# Mutating a nanobody against a UvrD-like helicase domain

The nanobody covers a largely hydrophobic surface on its target, a UvrD-like helicase C-terminal domain-containing protein from Acidimicrobiales. Helices form much of this surface, with a stretch of strand and some loops alongside. Every structure and every effect on binding described here is predicted by computation, and none has been measured.

Target sequence: MTDEQSEKLDGLAEVVRSELDAVGAGNLAVIAADSQAEDIEGALERAGVEFGRPTRRGLDARVTVVPVGLVKGLEVDGAIVVEPARILREQAQGMRALYVALTRATKRVAVVHVEPLPAALCD

Starting nanobody: EVQLVESGGGLVQPGGSLTLSCAASGFTVSVDLMAWYRQAPGKKRELVAFIIRRGITYYMDSVKGRFTISRDNAKNSVYLQMNSLRAEDTAVYYCAAYIPDDDDDSWGQGTLVTVSS

In silico complex, binder last:
């Protein structure tokens, strides 16, 4: 009832599962600001969502968490672009990074907002 | 060379409405990603909304349901309809665009919106 972190994990994981179903046999990239990628990986891991990371040889998994700095040249069936405002704020040439992230997928693009725990809980 | 010109700023009372316009000029290549930012005195510039050619839009949480971004591709322009304005919306509003052919950002000079009684 008061487990806000569990709710945010379920929210992101649910979007990932829904988008993965929508692309069928295809693959899915979860794209976020470089500084947020590890937090996203942790959230998916806790929710039991299997995922990979980009490799020099390409994408090996159905779901891959991709730091936006590594997204150029990628092509996927679906993409989830997490917190576009953070990408714009934190990345060098933030509008370029966002444009590239939004144009990687051939079938579907979703944009989501994932908020950290409110500062009021951390007195 | 791309130039972005904002207009439509002014003084408005709380609860009021205002429409900002941003016209892109200086080239014929369509602009794919356009955004509105704002900067209040003493604060960092923050994204308000963006729109891309395919019609995907995004809004910061505090403006969702009150602001609407739209574009007119024939005029190479983007608009921000601002409704139910609050004092916290007071800021200089900037139009920005990403120009893929130049791989660079273009920014306007800003238009001031003041929400005050």
């Amino acid at each position: 009832m008061t487990d806000e972190q569990s709710e945010k994990l379920d929210g992101l994981a649910e979007v990932v599962r829904s988008e993965l179903d929508a692309v069928g046999a295809g693959n899915l990239a979860v794209i976020a600001a470089d500084s947020q990628a590890e937090d996203i990986e942790g959230a998916l891991e806790r929710a039991g969502v299997e995922f990979g990371r980009p490799t020099r040889r390409g994408l090996d998994a159905r779901v891959t968490v991709v730091p936006v700095g590594l997204v150029k040249g990628l092509e996927v069936d679906g993409a989830i672009v997490v917190e576009p405002a953070r990408i714009l704020r934190e990345q060098a040439q933030g509008m370029r990074a966002l444009y590239v992230a939004l144009t990687r997928a051939t079938k579907r693009v979703a944009v989501v907002h994932v908020e950290p725990l409110p500062a009021a809980l951390c007195d | 060379e791309v130039q972005l010109v904002e207009s439509g700023g002014g003084l408005v009372q709380p609860g009021g409405s205002l429409t900002l316009s941003c016209a892109a000029s200086g080239f014929t290549v369509s602009v794919d990603l356009m955004a509105w930012y704002r900067q209040a005195p003493g604060k960092k510039r923050e994204l308000v909304a963006f729109i891309i050619r395919r019609g995907i839009t995004y809004y910061m949480d505090s403006v969702k349901g009150r602001f609407t971004i739209s574009r007119d591709n024939a005029k190479n322009s983007v608009y921000l309809q601002m409704n139910s304005l609050r004092a916290e919306d007071t800021a200089v509003y900037y139009c920005a665009a990403y120009i893929p052919d130049d791989d660079d950002d273009s920014w306007g000079q800003g238009t001031l919106v003041t929400v005050s009684s």

Residues are numbered sequentially along each chain, not by an antibody convention. On the target, the helical part of the site includes P84, A85, L88, M95, R96, L98, Y99 and L102. Target V109 and V111 lie on the strand, and A105, K107, H113 and E115 lie in loops. The binder meets the target with its three variable loops, CDR1 to CDR3, and part of its framework. Each step is compared with the baseline, the best design so far, which at first is the starting nanobody.

## 1. A96W

A96W, at the base of the binder's CDR3, is expected to hurt. The alanine rests against target M95, whereas the tryptophan variant cannot be placed reliably on the target. A likely reading is that a space suited to a methyl group has no room for an indole ring. The baseline keeps A96.

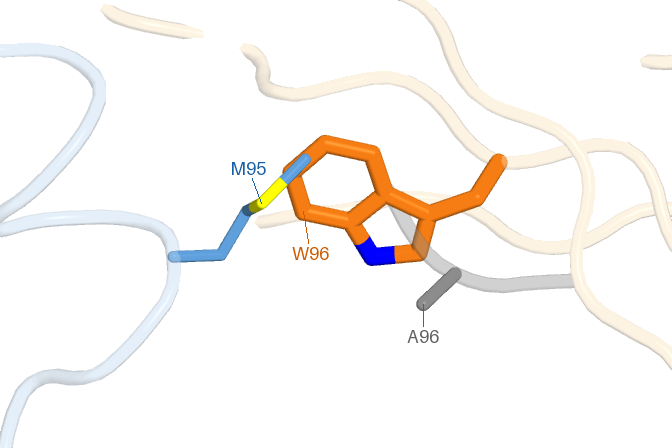
Binder mutation A96W beside target M95, with the old side chain in gray, the new one in orange and the target in blue. Dashes in these pictures mark polar contacts in a single prediction; a bond that most other predictions lack is treated as absent in the text.

## 2. Y98F

The predicted effect of Y98F, in CDR3, is strongly negative. Binder Y98 lies against the target helix at M95, R96 and Y99. Phenylalanine keeps the ring and lacks only the hydroxyl, yet the arrangement of the complex becomes uncertain. This suggests that the hydroxyl matters, although the baseline's contacts do not show why. The tyrosine stays.

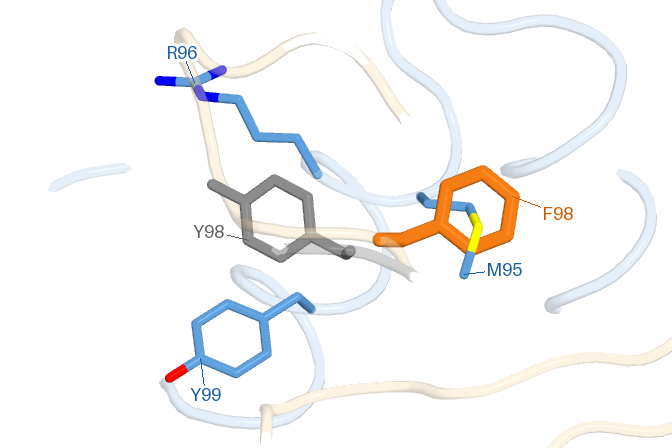
Y98F laid onto the earlier design's pose, with target M95, R96 and Y99.

## 3. D103T

D103T, further along CDR3, underperforms in silico. The binder's aspartate forms a salt bridge with target R96, a pairing of opposite charges that neutral threonine cannot make. The variant yields no dependable model of the complex, so the lost charge is a plausible cause rather than an established one. D103 is retained.

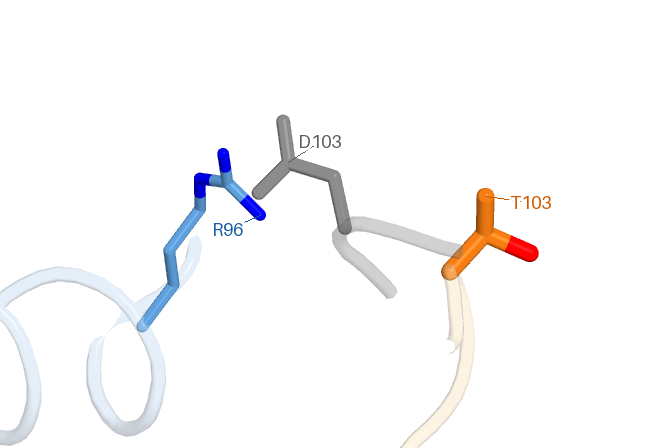
D103T shown with target R96.

## 4. V31N

V31N, in CDR1, is expected to help. The valine has no consistent contact with the target, and the asparagine only grazes target Y99. So faint a contact explains little, though a polar amide may suit a position at the edge of the interface better than a hydrophobic group does. V31N joins the baseline.

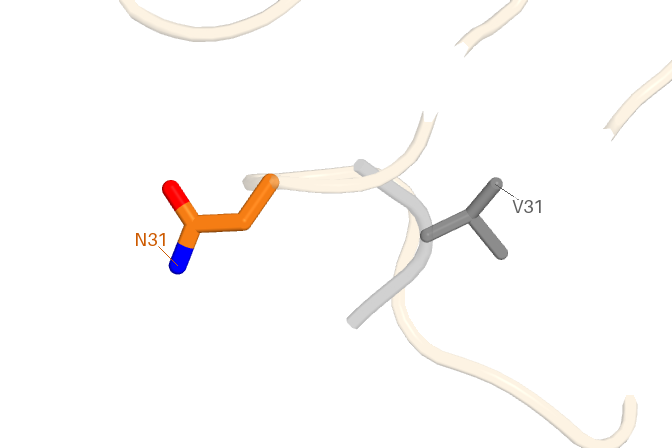
V31N with the old binder laid onto the new pose and no target residue near enough to draw.

## 5. L33M

With L33M in CDR1, the design underperforms in silico by a wide margin. Binder L33 nestles among target M95, L98 and Y99, while the methionine variant has no well-defined position on the target. Both side chains are hydrophobic and similar in size, so the difference probably lies in shape: branched leucine may fill this spot in a way that a flexible, unbranched chain cannot. The mutation is dropped.

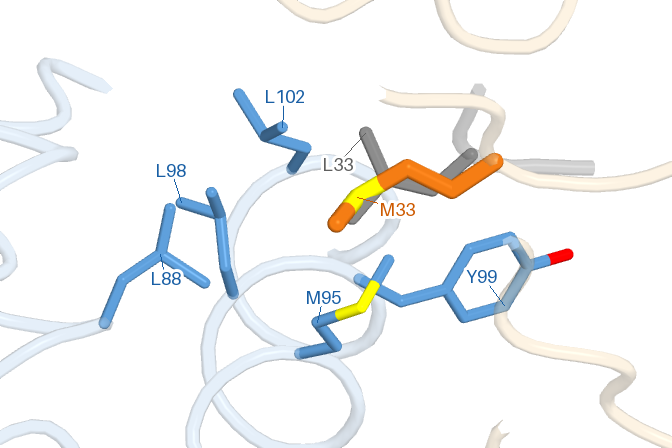
L33M among target L88, M95, L98, Y99 and L102.

## 6. F50I

F50I, in CDR2, has a negative predicted effect. The phenylalanine touches target P84, L98 and L102, but the isoleucine meets only target L88. Nearby, binder Y58 exchanges target V111 for A85, and binder D61 loses a hydrogen bond to target H113. The broad aromatic ring seems to span this hydrophobic patch better than a shorter side chain can. F50 remains in the baseline.

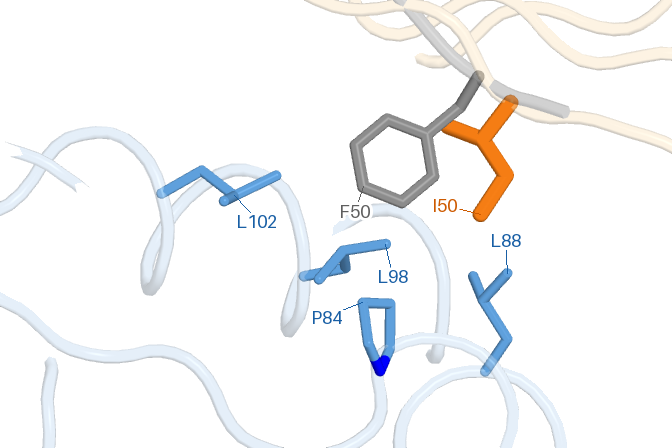
F50I with target P84, L88, L98 and L102.

## 7. D105F

D105F, near the end of CDR3, is expected to hurt badly. Binder D105 sits against target M95, and with phenylalanine there the complex can no longer be modelled with confidence. Aromatic rings often pair well with methionine, but only where there is room. Here the ring may crowd the interface, or the loop may depend on the aspartate for its shape. The baseline is unchanged.

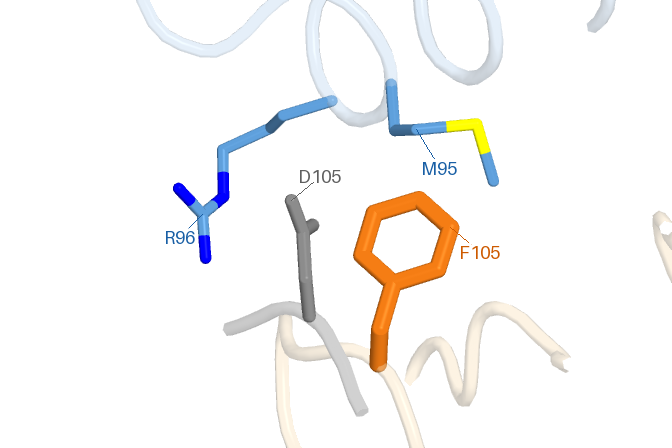
D105F next to target M95 and R96.

## 8. Y58Q

For Y58Q, in CDR2, the predicted effect is strongly negative. The tyrosine lies across target P84, V111 and H113 and forms a hydrogen bond with that histidine. Glutamine keeps both the bond and the contact with H113, but loses P84 and V111.

The rest of the interface shifts too. Binder L33 and I52 lose target Y99, and binder F50 trades target L102 for L88, while binder A35 gains target M95 and binder I56 gains target V111. Since the hydrogen bond survives, the ring's packing is probably what the variant misses. Y58 is kept.

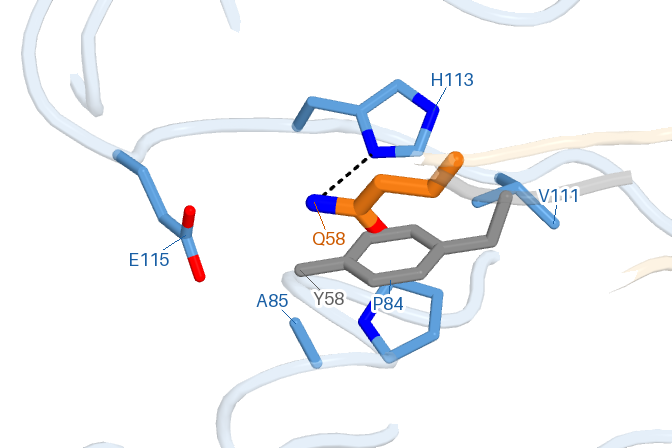
Y58Q with target P84, A85, V111, H113 and E115.

## 9. Y98Q

Y98Q, in CDR3, greatly underperforms in silico. The tyrosine covers target M95, R96 and Y99, whereas the glutamine variant's placement is too uncertain for its contacts to be read. Together with step 2, this suggests that neither a polar group alone nor a ring alone can stand in for tyrosine. The baseline holds.

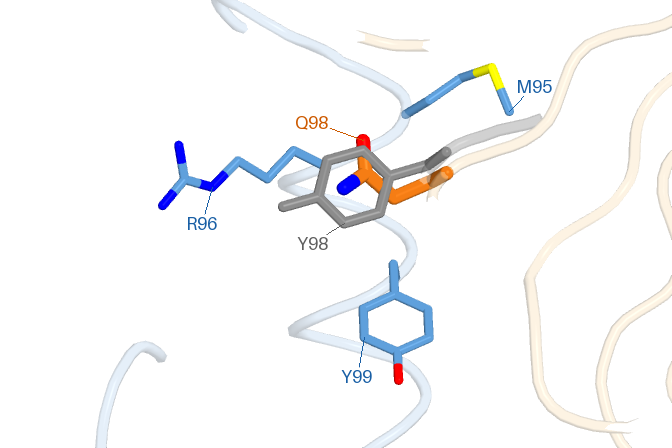
Y98Q beside target M95, R96 and Y99.

## 10. Y98F

Y98F, now made on the baseline carrying V31N, is expected to hurt severely. This time the complex is well defined, and phenylalanine touches target M95, R96 and Y99 just as tyrosine does. Target M95 gains binder Y37 as a neighbour and loses binder A96. That may reflect a subtle change in seating, but the contacts do not account for so large a penalty. Binder Y98 stays.

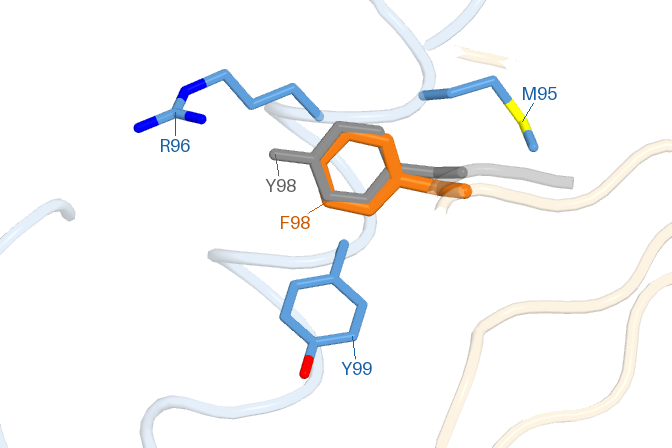
Y98F against target M95, R96 and Y99.

## 11. I52A

I52A, in CDR2, outperforms the baseline in silico. The isoleucine leans on target Y99 and L102, while the alanine only brushes target L102. Elsewhere, binder R54 gains a hydrogen bond to the backbone of target A105, and binder Y58 gains a contact with target A85.

One interpretation is that removing bulk lets CDR2 settle more favorably against the target. A side chain can touch the target and still keep its neighbours from their best positions. The baseline now carries V31N and I52A.

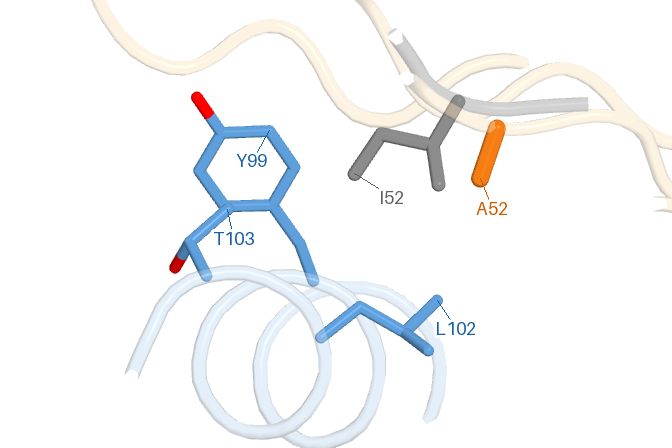
I52A near target Y99, L102 and T103.

## 12. P100F

P100F, in CDR3, has a large negative predicted effect. The proline rests on the ring of target Y99, and no trustworthy complex emerges once it is replaced. Proline both restricts the backbone and fits well against aromatic rings, so phenylalanine may loosen the loop, crowd the target, or both. The mutation is not carried forward.

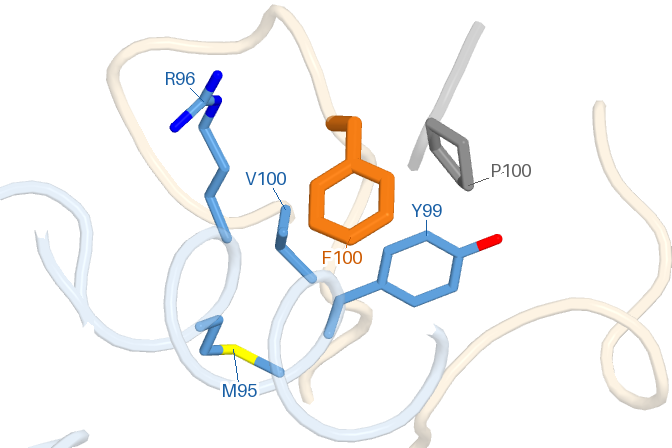
P100F laid onto the earlier design's pose, with target M95, R96, Y99 and V100.

## 13. D105W

The CDR3 mutation D105W underperforms heavily in silico. The aspartate's contact with target M95 gives way to a complex too uncertain to interpret. Phenylalanine fares similarly in step 7, so this position appears intolerant of large aromatic groups. Both mutations add bulk and remove a charge, which leaves those causes unseparated. Binder D105 is retained.

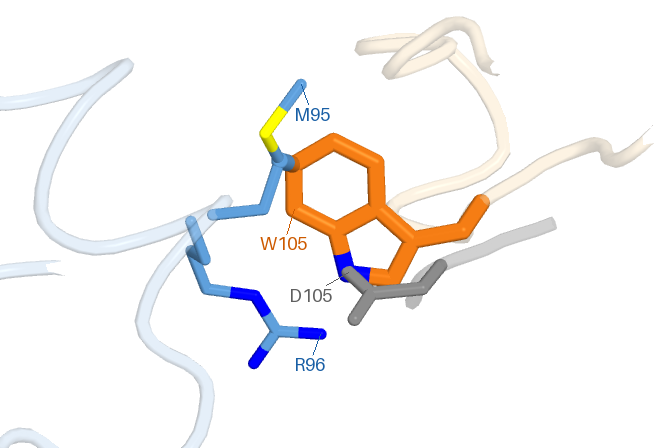
D105W with target M95 and R96.

## 14. D102L and D104E

Made together in CDR3, D102L and D104E are expected to help. Neither binder position has a lasting contact with the target before or after, though binder M60, in the framework, now touches target A85.

The pair removes a negative charge from a run of aspartates, which might alter the loop's preferred shape. The contacts offer no direct explanation, however, and neither mutation can be credited alone. Both enter the baseline alongside V31N and I52A.

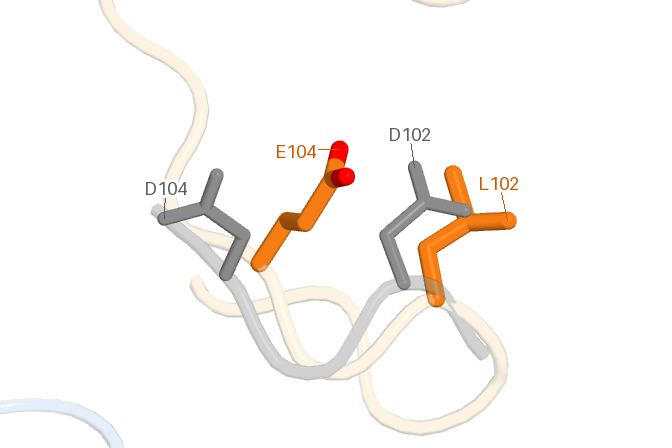
D102L and D104E, with no target residue close enough to be shown.

## 15. D101E

The predicted effect of D101E, in CDR3, is about neutral. Neither the aspartate nor the glutamate engages the target consistently. Keeping the charge while adding a methylene group outside the contact surface plausibly changes little. The baseline keeps D101.

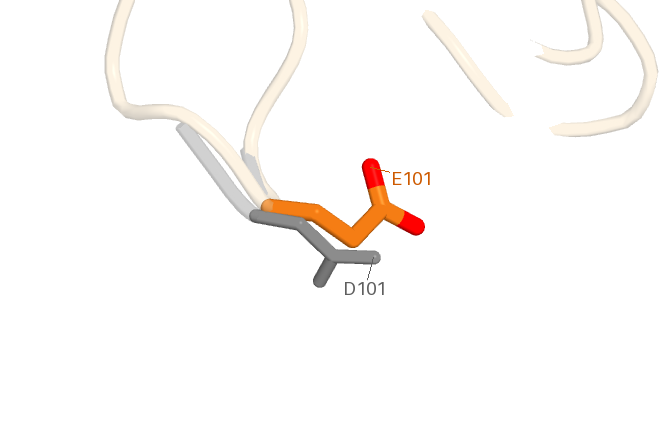
D101E, with no target residue within drawing range.

## 16. D103S

D103S, in CDR3, is expected to hurt. The salt bridge to target R96 disappears, and serine makes only glancing contact with target Q93 and R96. Binder Y98 picks up a hydrogen bond to that arginine, while binder M60 loses target A85. The new hydrogen bond apparently does not make up for the losses. As in step 3, a neutral polar residue falls short, and D103 stays.

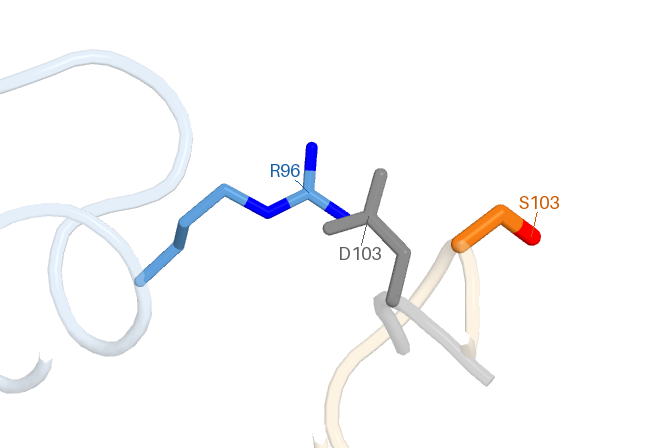
D103S and target R96, with the old binder laid onto the new pose.

## 17. D103I

D103I, at the same position, has a strongly negative predicted effect. In place of the salt bridge to target R96, isoleucine only skims target Q93, and binder M60 again loses target A85. Threonine, serine and isoleucine all remove the charge and all underperform, which points to the salt bridge. Isoleucine may cost more because it also puts a wholly nonpolar side chain in polar surroundings. The aspartate is kept.

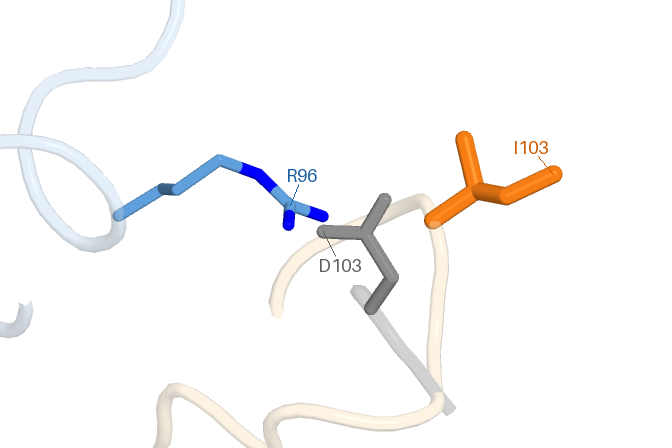
D103I near target R96, with the old binder laid onto the new pose.

## 18. I56V

I56V, in CDR2, underperforms in silico. The isoleucine sits against V109 on the target's strand, whereas valine, one carbon smaller, only just reaches target V109 and V111. The contact between binder M60 and target A85 also goes. The extra reach of isoleucine seems to give a snugger fit, and I56 remains.

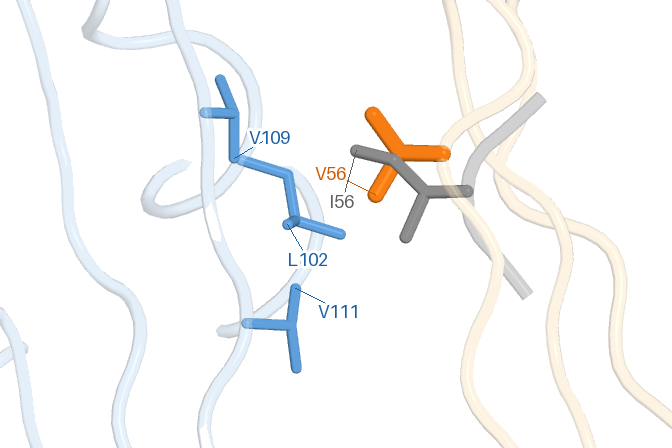
I56V with target L102, V109 and V111.

## 19. Y98F

On the baseline carrying V31N, I52A, D102L and D104E, the predicted effect of Y98F is negative. Either ring contacts target M95, R96 and Y99, but in the variant binder M60 loses target A85 and binder D61 no longer rests against target H113. The penalty is smaller than in steps 2 and 10, yet tyrosine is preferred in every background tried. The local contacts still leave the hydroxyl's role unexplained, and Y98 is retained.

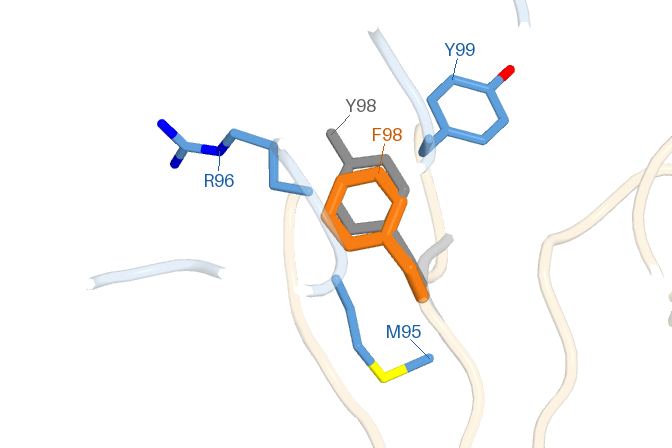
Y98F alongside target M95, R96 and Y99.

## The best design

The top-ranked variant is the baseline set in step 14, carrying V31N, I52A, D102L and D104E. It far outperforms the starting nanobody in silico, and its interface is predicted with confidence.

Final sequence: EVQLVESGGGLVQPGGSLTLSCAASGFTVSNDLMAWYRQAPGKKRELVAFIARRGITYYMDSVKGRFTISRDNAKNSVYLQMNSLRAEDTAVYYCAAYIPDLDEDSWGQGTLVTVSS

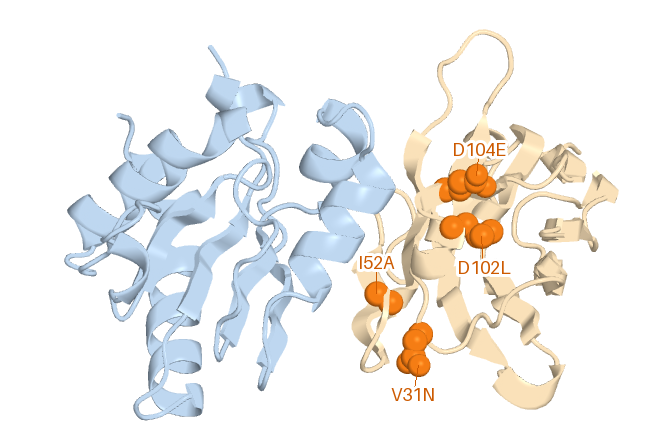
The whole final complex, with the target in pale blue, the binder in pale orange and the side chains that differ from the start as orange spheres.

## What this target wants from a binder

The predictions favor a close fit around the target helix bearing M95, R96 and Y99. On the binder, that means leucine at 33, a small residue at 96, tyrosine with its hydroxyl at 98, proline at 100 and aspartate at 105. They also favor a negative charge at binder position 103 to pair with target R96.

Over the neighbouring hydrophobic patch and strand, the models prefer aromatic rings at binder positions 50 and 58 and the reach of isoleucine at 56. Alanine does better than isoleucine at binder position 52, and in the best design binder R54 forms hydrogen bonds to the backbone of target A105 and K107. Binder L47, R53, M60 and D61 complete the modelled interface, though no mutation tests them. At the margins, the predictions favor binder N31 and the binder pair L102 and E104, and accept either acidic residue at 101.

The binder changes they disfavor are large aromatic groups at 96, 100 or 105, loss of the charge at 103, loss of the ring at 50, 58 or 98, and even conservative swaps within the interface, such as L33M, I56V and Y98F.